The binder covers a mostly helical surface on a replicative DNA helicase sequence from Amphritea atlantica, where aromatic and aliphatic side chains lie among charged ones, next to the N-terminal loop.

Target sequence: MTMKPPLYDEIHQLALDIVNASAAEDQRSIWSAYHDLELLCKSAEVNGQSHPFHWKTLADFTTAASAALNIYKKALNSAEQYDLVKYVASIKIAMAELYAEAGDSEKGVMIAKEANEAAKLTSDLELKREISEFLLQHS

Starting design, a 66-residue minibinder: MAREEISRLLRALARLARADRRAGWMQFRARRFARDLLEYADPEDVEEIERALRKILRRFERARRR

In silico complex, binder last:
């Protein structure tokens, strides 16, 4: 059984707040929940509670590609430090999609291949399928 | 099961996002957070996640019809 990362309940609620506000087209509530999530991630880092779940979740909701990539890099550093291969794979495929959307398909494919290697160490079939589909589409 | 339904909803969202990127990047990438949350979720959390994803899917489908 996988242990919950620190602050899971708080991040879970903030993520749902963003999604529910997005469904209601409530931009102010989206921004407010996103800002709270960012503050939570920063506070966790200062308090020594950081986990790749924290920064990855913030990056997943970050709309500006360059900002999202920077945040994914923070999450990736943490995932590699703790040897959390599922997070390494899932962060790298998200980054690959951003590079491809920005027109840098060569870098996207390079990082997606790295995600594929990490995913081989997991039992997450949906993640593996996502990476394979990306590689077929862009290679 | 709610987890199987969530997987179906996430695939539907991914297909819609590829068909109409104007519906927003947040909806497209939001599918990734659901998998992370499900790793640790209680049964009540799973139901909340499913409800939220259904709302997003409905909004996305409405936006396409405009």
């Amino acid at each position: 059984m996988t242990m919950k990362p620190p602050l899971y309940d708080e991040i879970h609620q903030l993520a749902l707040d963003i999604v529910n506000a997005s469904a209601a087209e409530d931009q102010r509530s989206i921004w407010s929940a996103y800002h709270d999530l960012e503050l939570l991630c920063k506070s966790a880092e200062v308090n020594g509670q950081s986990h790749p779940f924290h920064w990855k979740t913030l990056a997943d909701f970050t709309t500006a590609a360059s900002a999202a990539l920077n945040i994914y890099k923070k999450a990736l550093n943490s995932a590699e430090q703790y040897d959390l291969v599922k997070y390494v794979a899932s962060i790298k495929i998200a980054m690959a999609e951003l590079y491809a959307e920005a027109g840098d398909s060569e870098k996207g494919v390079m990082i997606a291949k790295e995600a594929n290697e990490a995913a081989k160490l997991t039992s997450d079939l949906e993640l593996k399928r996502e990476i394979s589909e990306f590689l077929l589409q862009h290679s | 099961m709610a987890r199987e339904e969530i997987s179906r909803l996430l695939r539907a969202l991914a297909r819609l996002a590829r068909a109409d990127r104007r519906a927003g990047w947040m909806q497209f990438r939001a599918r990734r957070f659901a998998r992370d949350l499900l790793e640790y979720a209680d049964p009540e959390d799973v139901e909340e996640i499913e409800r939220a994803l259904r709302k997003i899917l409905r909004r996305f489908e409405r936006a396409r019809r405009r």

The binder's second helix makes most of the contacts, while its third lies along the target helix bearing H12, L16 and V19. All structures and outcomes here are computed rather than measured, with gains and losses in binding reflecting how a structure prediction model scores each interface. Every variant is built on the current lead, and its changes are carried forward only if it beats that lead.

## Variant 1: R59H

Binder R59, on the third helix, hydrogen-bonds to target S22 and rests against A23 and E25. R59H comes out ahead of the starting design in the prediction and becomes the current lead. Histidine keeps the packing and hydrogen-bonds to the A23 backbone instead, while binder D45 gains a salt bridge to target K4. A compact ring may suit this edge better than a long, flexible chain.

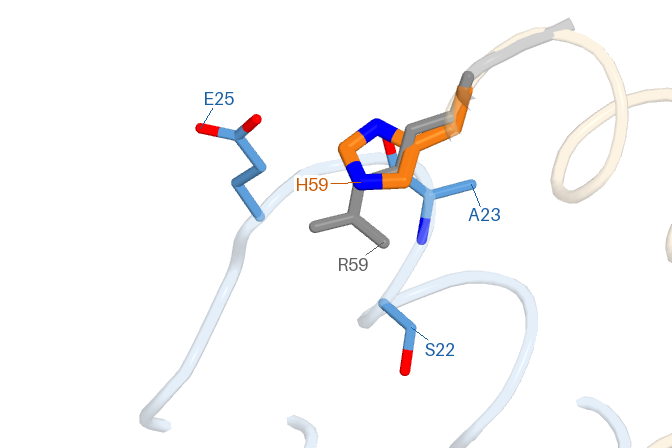
R59H, with the old side chain in gray, the new one in orange, and target S22, A23 and E25 in blue. Only one of the repeated predictions is pictured each time, with dashes for its possible hydrogen bonds; a bond that most other predictions lack is treated as absent in the text.

## Variant 2: R35I+E48D

Binder R35 forms a salt bridge with target E130, and binder E48 hydrogen-bonds to target H12. The double change is inferior by the score. I35 only grazes the acidic patch around E130, and D48 lies against target L16 without the hydrogen bond. Either lost polar contact could be responsible.

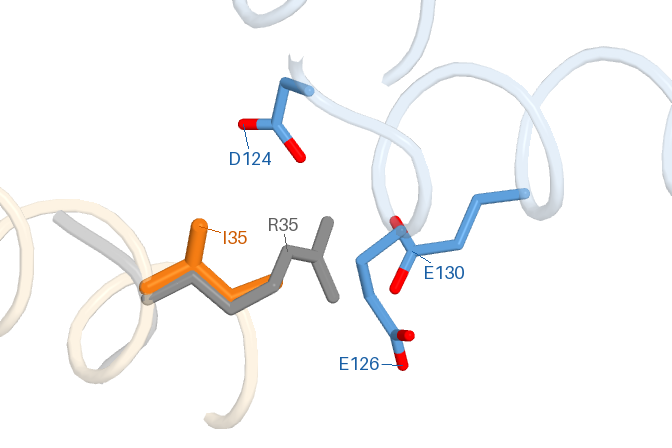
R35I beside target D124, E126 and E130.

## Variant 3: Y40E+H59L

Binder Y40 lies against target residues T2 through P5 and Y8, and hydrogen-bonds to Y87; binder H59 meets target A23 and E25. This variant falls far behind in the prediction. The model cannot place the binder reliably, so there are no new contacts to read. Swapping a well-packed ring for a charge is the likelier cause, though the two changes are not separated.

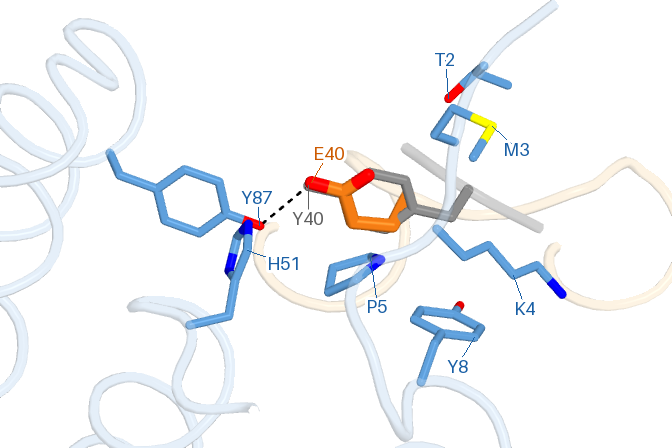
Y40E with target T2 through P5, Y8 and Y87.

## Variant 4: Q27E

Binder Q27 sits on the second helix without any lasting contact with the target. Q27E is superior by the score and joins R59H in the current lead. The glutamate makes no lasting contact either, but binder F28 now reaches target L98, binder R29 meets target F61, and binder R31 pairs with target E97. The benefit is presumably indirect.

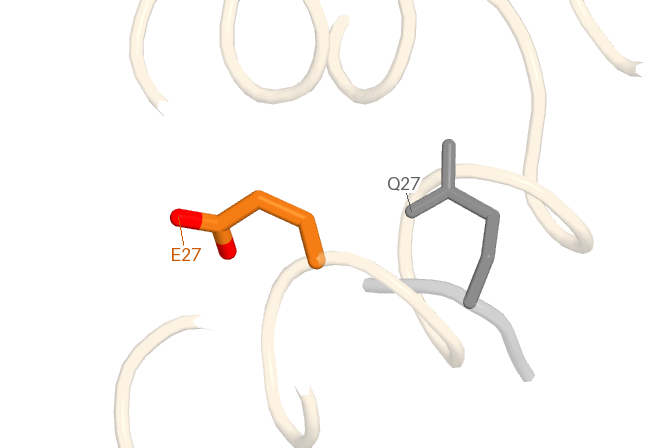
Q27E, with the old binder laid onto the new pose and no target residue near enough to draw.

## Variant 5: F33L

In the middle of the second helix, binder F33 presses against target V19 and F61. With leucine there, the design comes out far behind. L33 touches target A15 and F61 but misses V19, and the recently gained contacts with target L98 and E97 disappear. Leucine probably fills this hydrophobic patch less completely than the ring does.

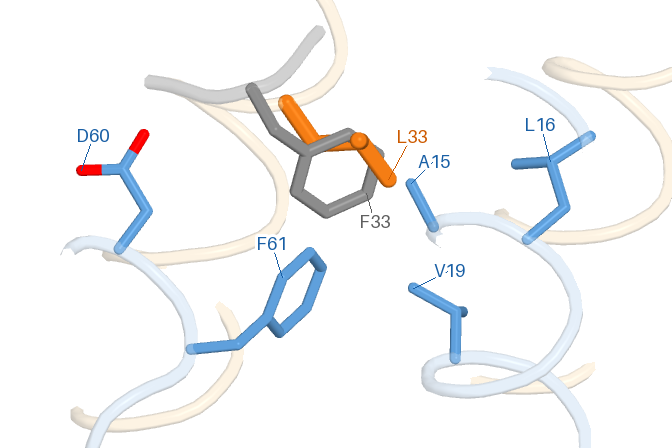
F33L among target A15, L16, V19 and F61.

## Variant 6: R35N+L37I

Binder R35 pairs with target E130, while binder L37 nestles among target Y8, H12 and F53 and makes a backbone hydrogen bond to Y8. By the score, the combination is far inferior. N35 hardly reaches E130; I37 keeps its neighbours but loses the hydrogen bond. The missing charge, isoleucine's branching near the backbone, or both may be to blame.

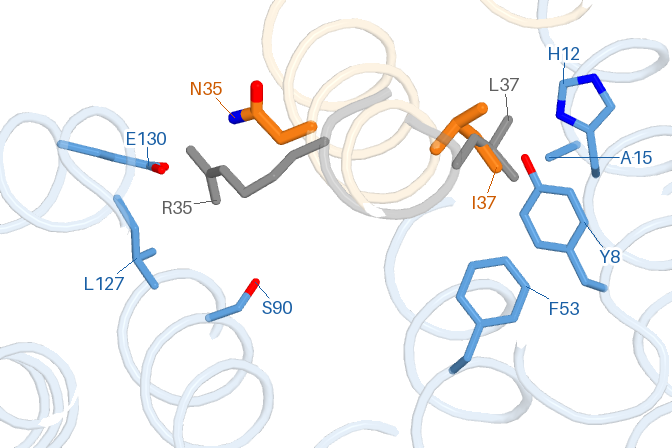
R35N+L37I with target Y8, H12, F53 and E130.

## Variant 7: F33Y

This change adds a hydroxyl to the binder ring that contacts target V19 and F61. The prediction puts it far behind the current lead. Y33 hydrogen-bonds to the backbone of target H12 and touches A15 and F61, but loses V19, as leucine did. Binder I56 also leaves target S22 and A23. The new bond apparently cannot pay for the disturbed packing.

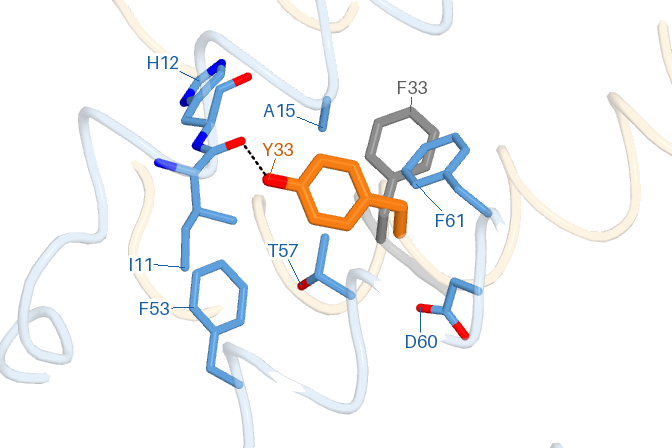
F33Y near target H12, A15 and F61.

## Variant 8: W25R+K55N

Binder W25 only brushes target F61 and T63, and binder K55 leans on target A23. The pair comes out ahead in the prediction, so the current lead now carries W25R+Q27E+K55N+R59H. R25 has no persistent partner on the target, whereas N55 hydrogen-bonds to target N20. That bond may help, as may replacing a little-used hydrophobic ring, but neither change is tested alone.

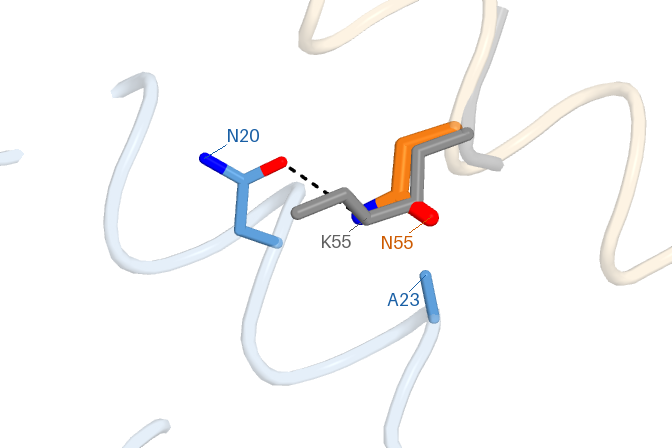
K55N beside target N20 and A23.

## Variant 9: A41R

Binder A41, in the loop between the second and third helices, makes glancing contact with target Y8. A41R proves far inferior by the score. The arginine finds no stable partner, binder R32 switches from target E130 to D60, and binder F33 loses target F61. A bulky residue in this turn may shift how the second helix sits.

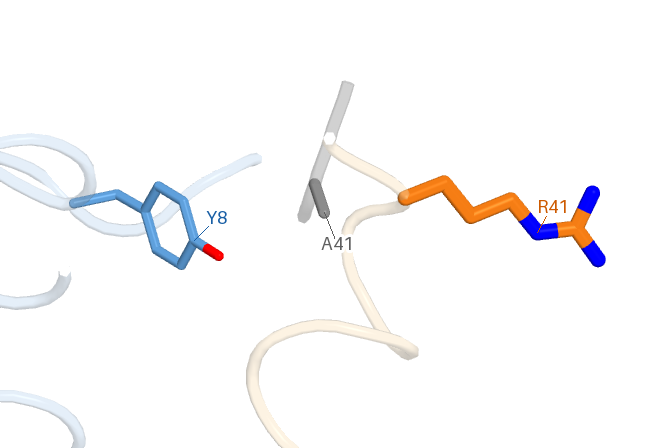
A41R next to target Y8.

## Variant 10: M26I

Binder M26, early in the second helix, just skims target V19 and S22. Isoleucine leaves the design far behind in the prediction. I26 holds no target contact, and packing is lost between binder R29 and target F61 and between binder A52 and target L16. These modest differences do not readily explain so large a drop.

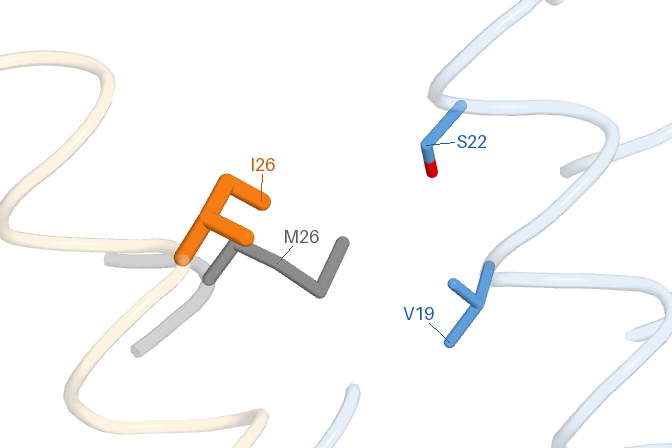
M26I near target V19 and S22.

## Variant 11: D36E

Binder D36 sits against target F53 and forms a salt bridge with K56, close to the like-charged D60. Lengthening it to glutamate gives a far inferior score. E36 retains all of this and adds packing against target Y87 and a hydrogen bond to S90. The contacts do not account for the result; perhaps the extra methylene crowds a tight site.

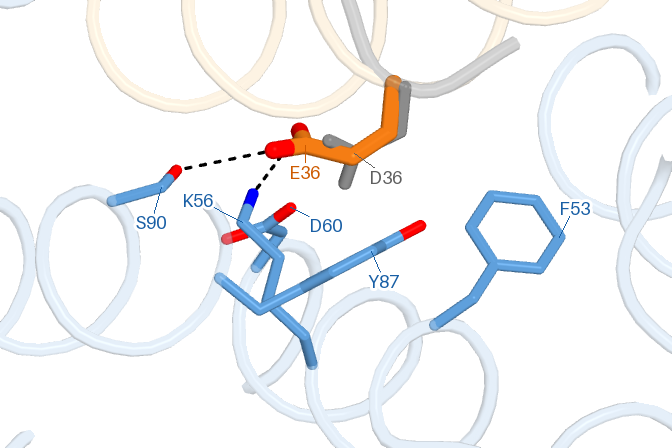
D36E among target F53, K56, D60, Y87 and S90.

## Variant 12: R31W

In the current lead, binder R31 makes a salt bridge to target E130. The tryptophan variant comes out far behind. W31 lies against E130 but cannot offset its charge, and the distant salt bridges from binder D42 and D45 to target K4 vanish. This acidic spot seems to prefer a positive partner.

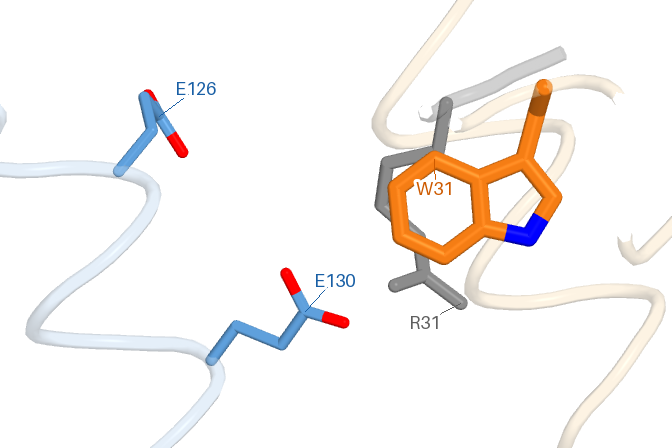
R31W beside target E126 and E130.

## Variant 13: I49Q

Binder I49, on the third helix, rests on target H12. By the score, I49Q is far inferior. Glutamine scarcely reaches the histidine, and binder E48 loses its hydrogen bond to it. Isoleucine's nonpolar shape probably helps seat this helix against the target.

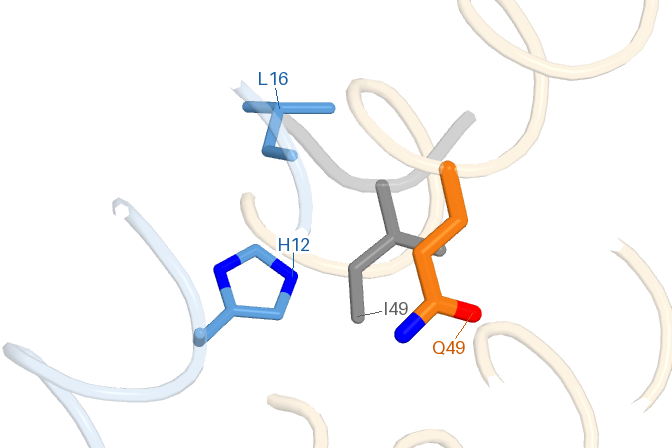
I49Q with target H12 and L16.

## Variant 14: Y40I

Here binder Y40 changes alone, at its site against the target's N-terminal loop, Y8 and Y87. Y40I lands far behind in the prediction. Isoleucine still touches target T2, P5 and Y8 but loses M3, K4 and the hydrogen bond to Y87. Hydrophobicity alone appears insufficient; tyrosine's broad ring, its hydroxyl or both seem to matter.

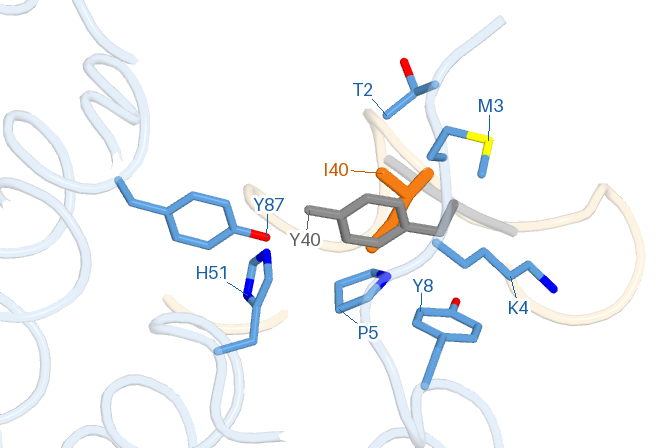
Y40I against target T2 through P5, Y8 and Y87.

## Variant 15: F33L+A52V

Binder F33 contacts target V19 and F61, and binder A52 contacts target L16. Shrinking one while enlarging the other is far inferior by the score. L33 now meets target H12, L16 and V19 but not F61, while V52 makes only faint contacts. Valine evidently does not rescue the leucine, and none of these replacements for F33 holds V19 and F61 together.

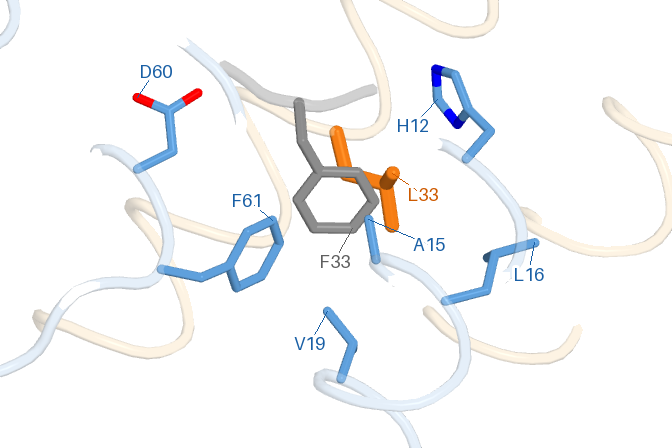
F33L with target H12, L16, V19 and F61.

## Variant 16: A14R+I49L

Binder A14, on the first helix, has no regular target contact, while binder I49 touches target H12. Together the changes come out far behind. R14 merely brushes target E133, L49 loses H12, and several second-helix contacts rearrange. The loss at H12 echoes I49Q and suggests that isoleucine's shape matters, although A14R could also contribute.

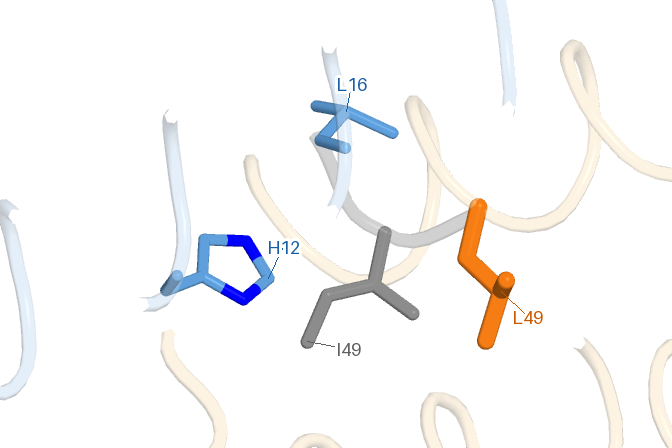
I49L near target H12 and L16.

## Variant 17: R31Y

Tyrosine replaces binder R31, the salt-bridge partner of target E130. The result is far inferior to the current lead by the score. Y31 hydrogen-bonds to E130, but binder D45 and A52 lose their packing against target Y8 and L16, respectively. As with tryptophan, a neutral contact seems a poor substitute for the charge pair.

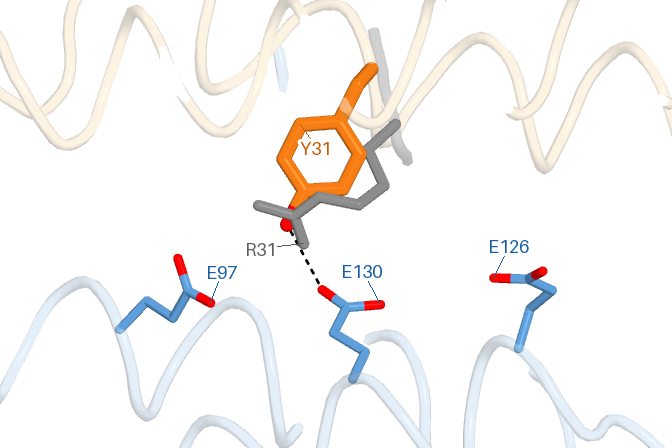
R31Y beside target E97, E126 and E130.

## What this target wants

The best design overall is variant 8, which carries W25R+Q27E+K55N+R59H. It comes out far ahead of the start in the prediction, with a confidently modelled interface.

Final sequence: MAREEISRLLRALARLARADRRAGRMEFRARRFARDLLEYADPEDVEEIERALRNILRHFERARRR

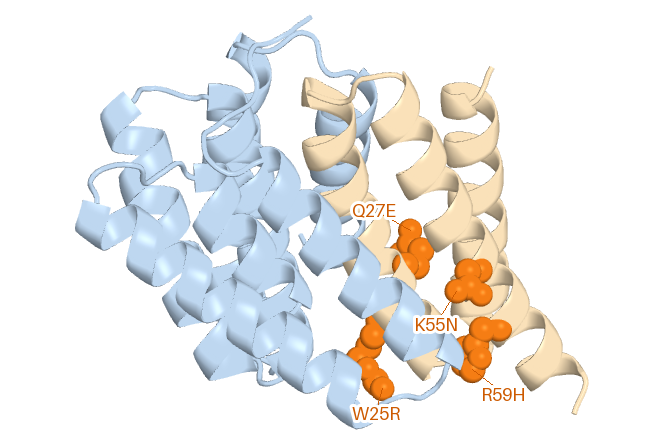
The final complex, with the target in pale blue, the binder in pale orange, and side chains that differ from the start as orange spheres.

The predictions favor a closely fitted nonpolar centre on the binder: phenylalanine at 33 spanning target V19 and F61, tyrosine at 40 against the target's N-terminal loop and Y87, and isoleucine at 49 on target H12. Binder L37 belongs to this group too, though it is only changed as part of a pair.

Around that centre they favor complementary charges, with the short aspartate at binder position 36 facing target K56 and arginine at 31 facing target E130. Binder R32 and R35 also pair with E130, although neither is tested alone. The predicted gains come at the margins, from histidine at 59, glutamate at 27, and arginine at 25 together with asparagine at 55.

The predictions disfavor neutral aromatics at binder position 31, arginine in the loop at 41, and isoleucine at 26. They also penalize seemingly conservative changes in the heart of the interface, such as F33Y and D36E, even when these add a hydrogen bond.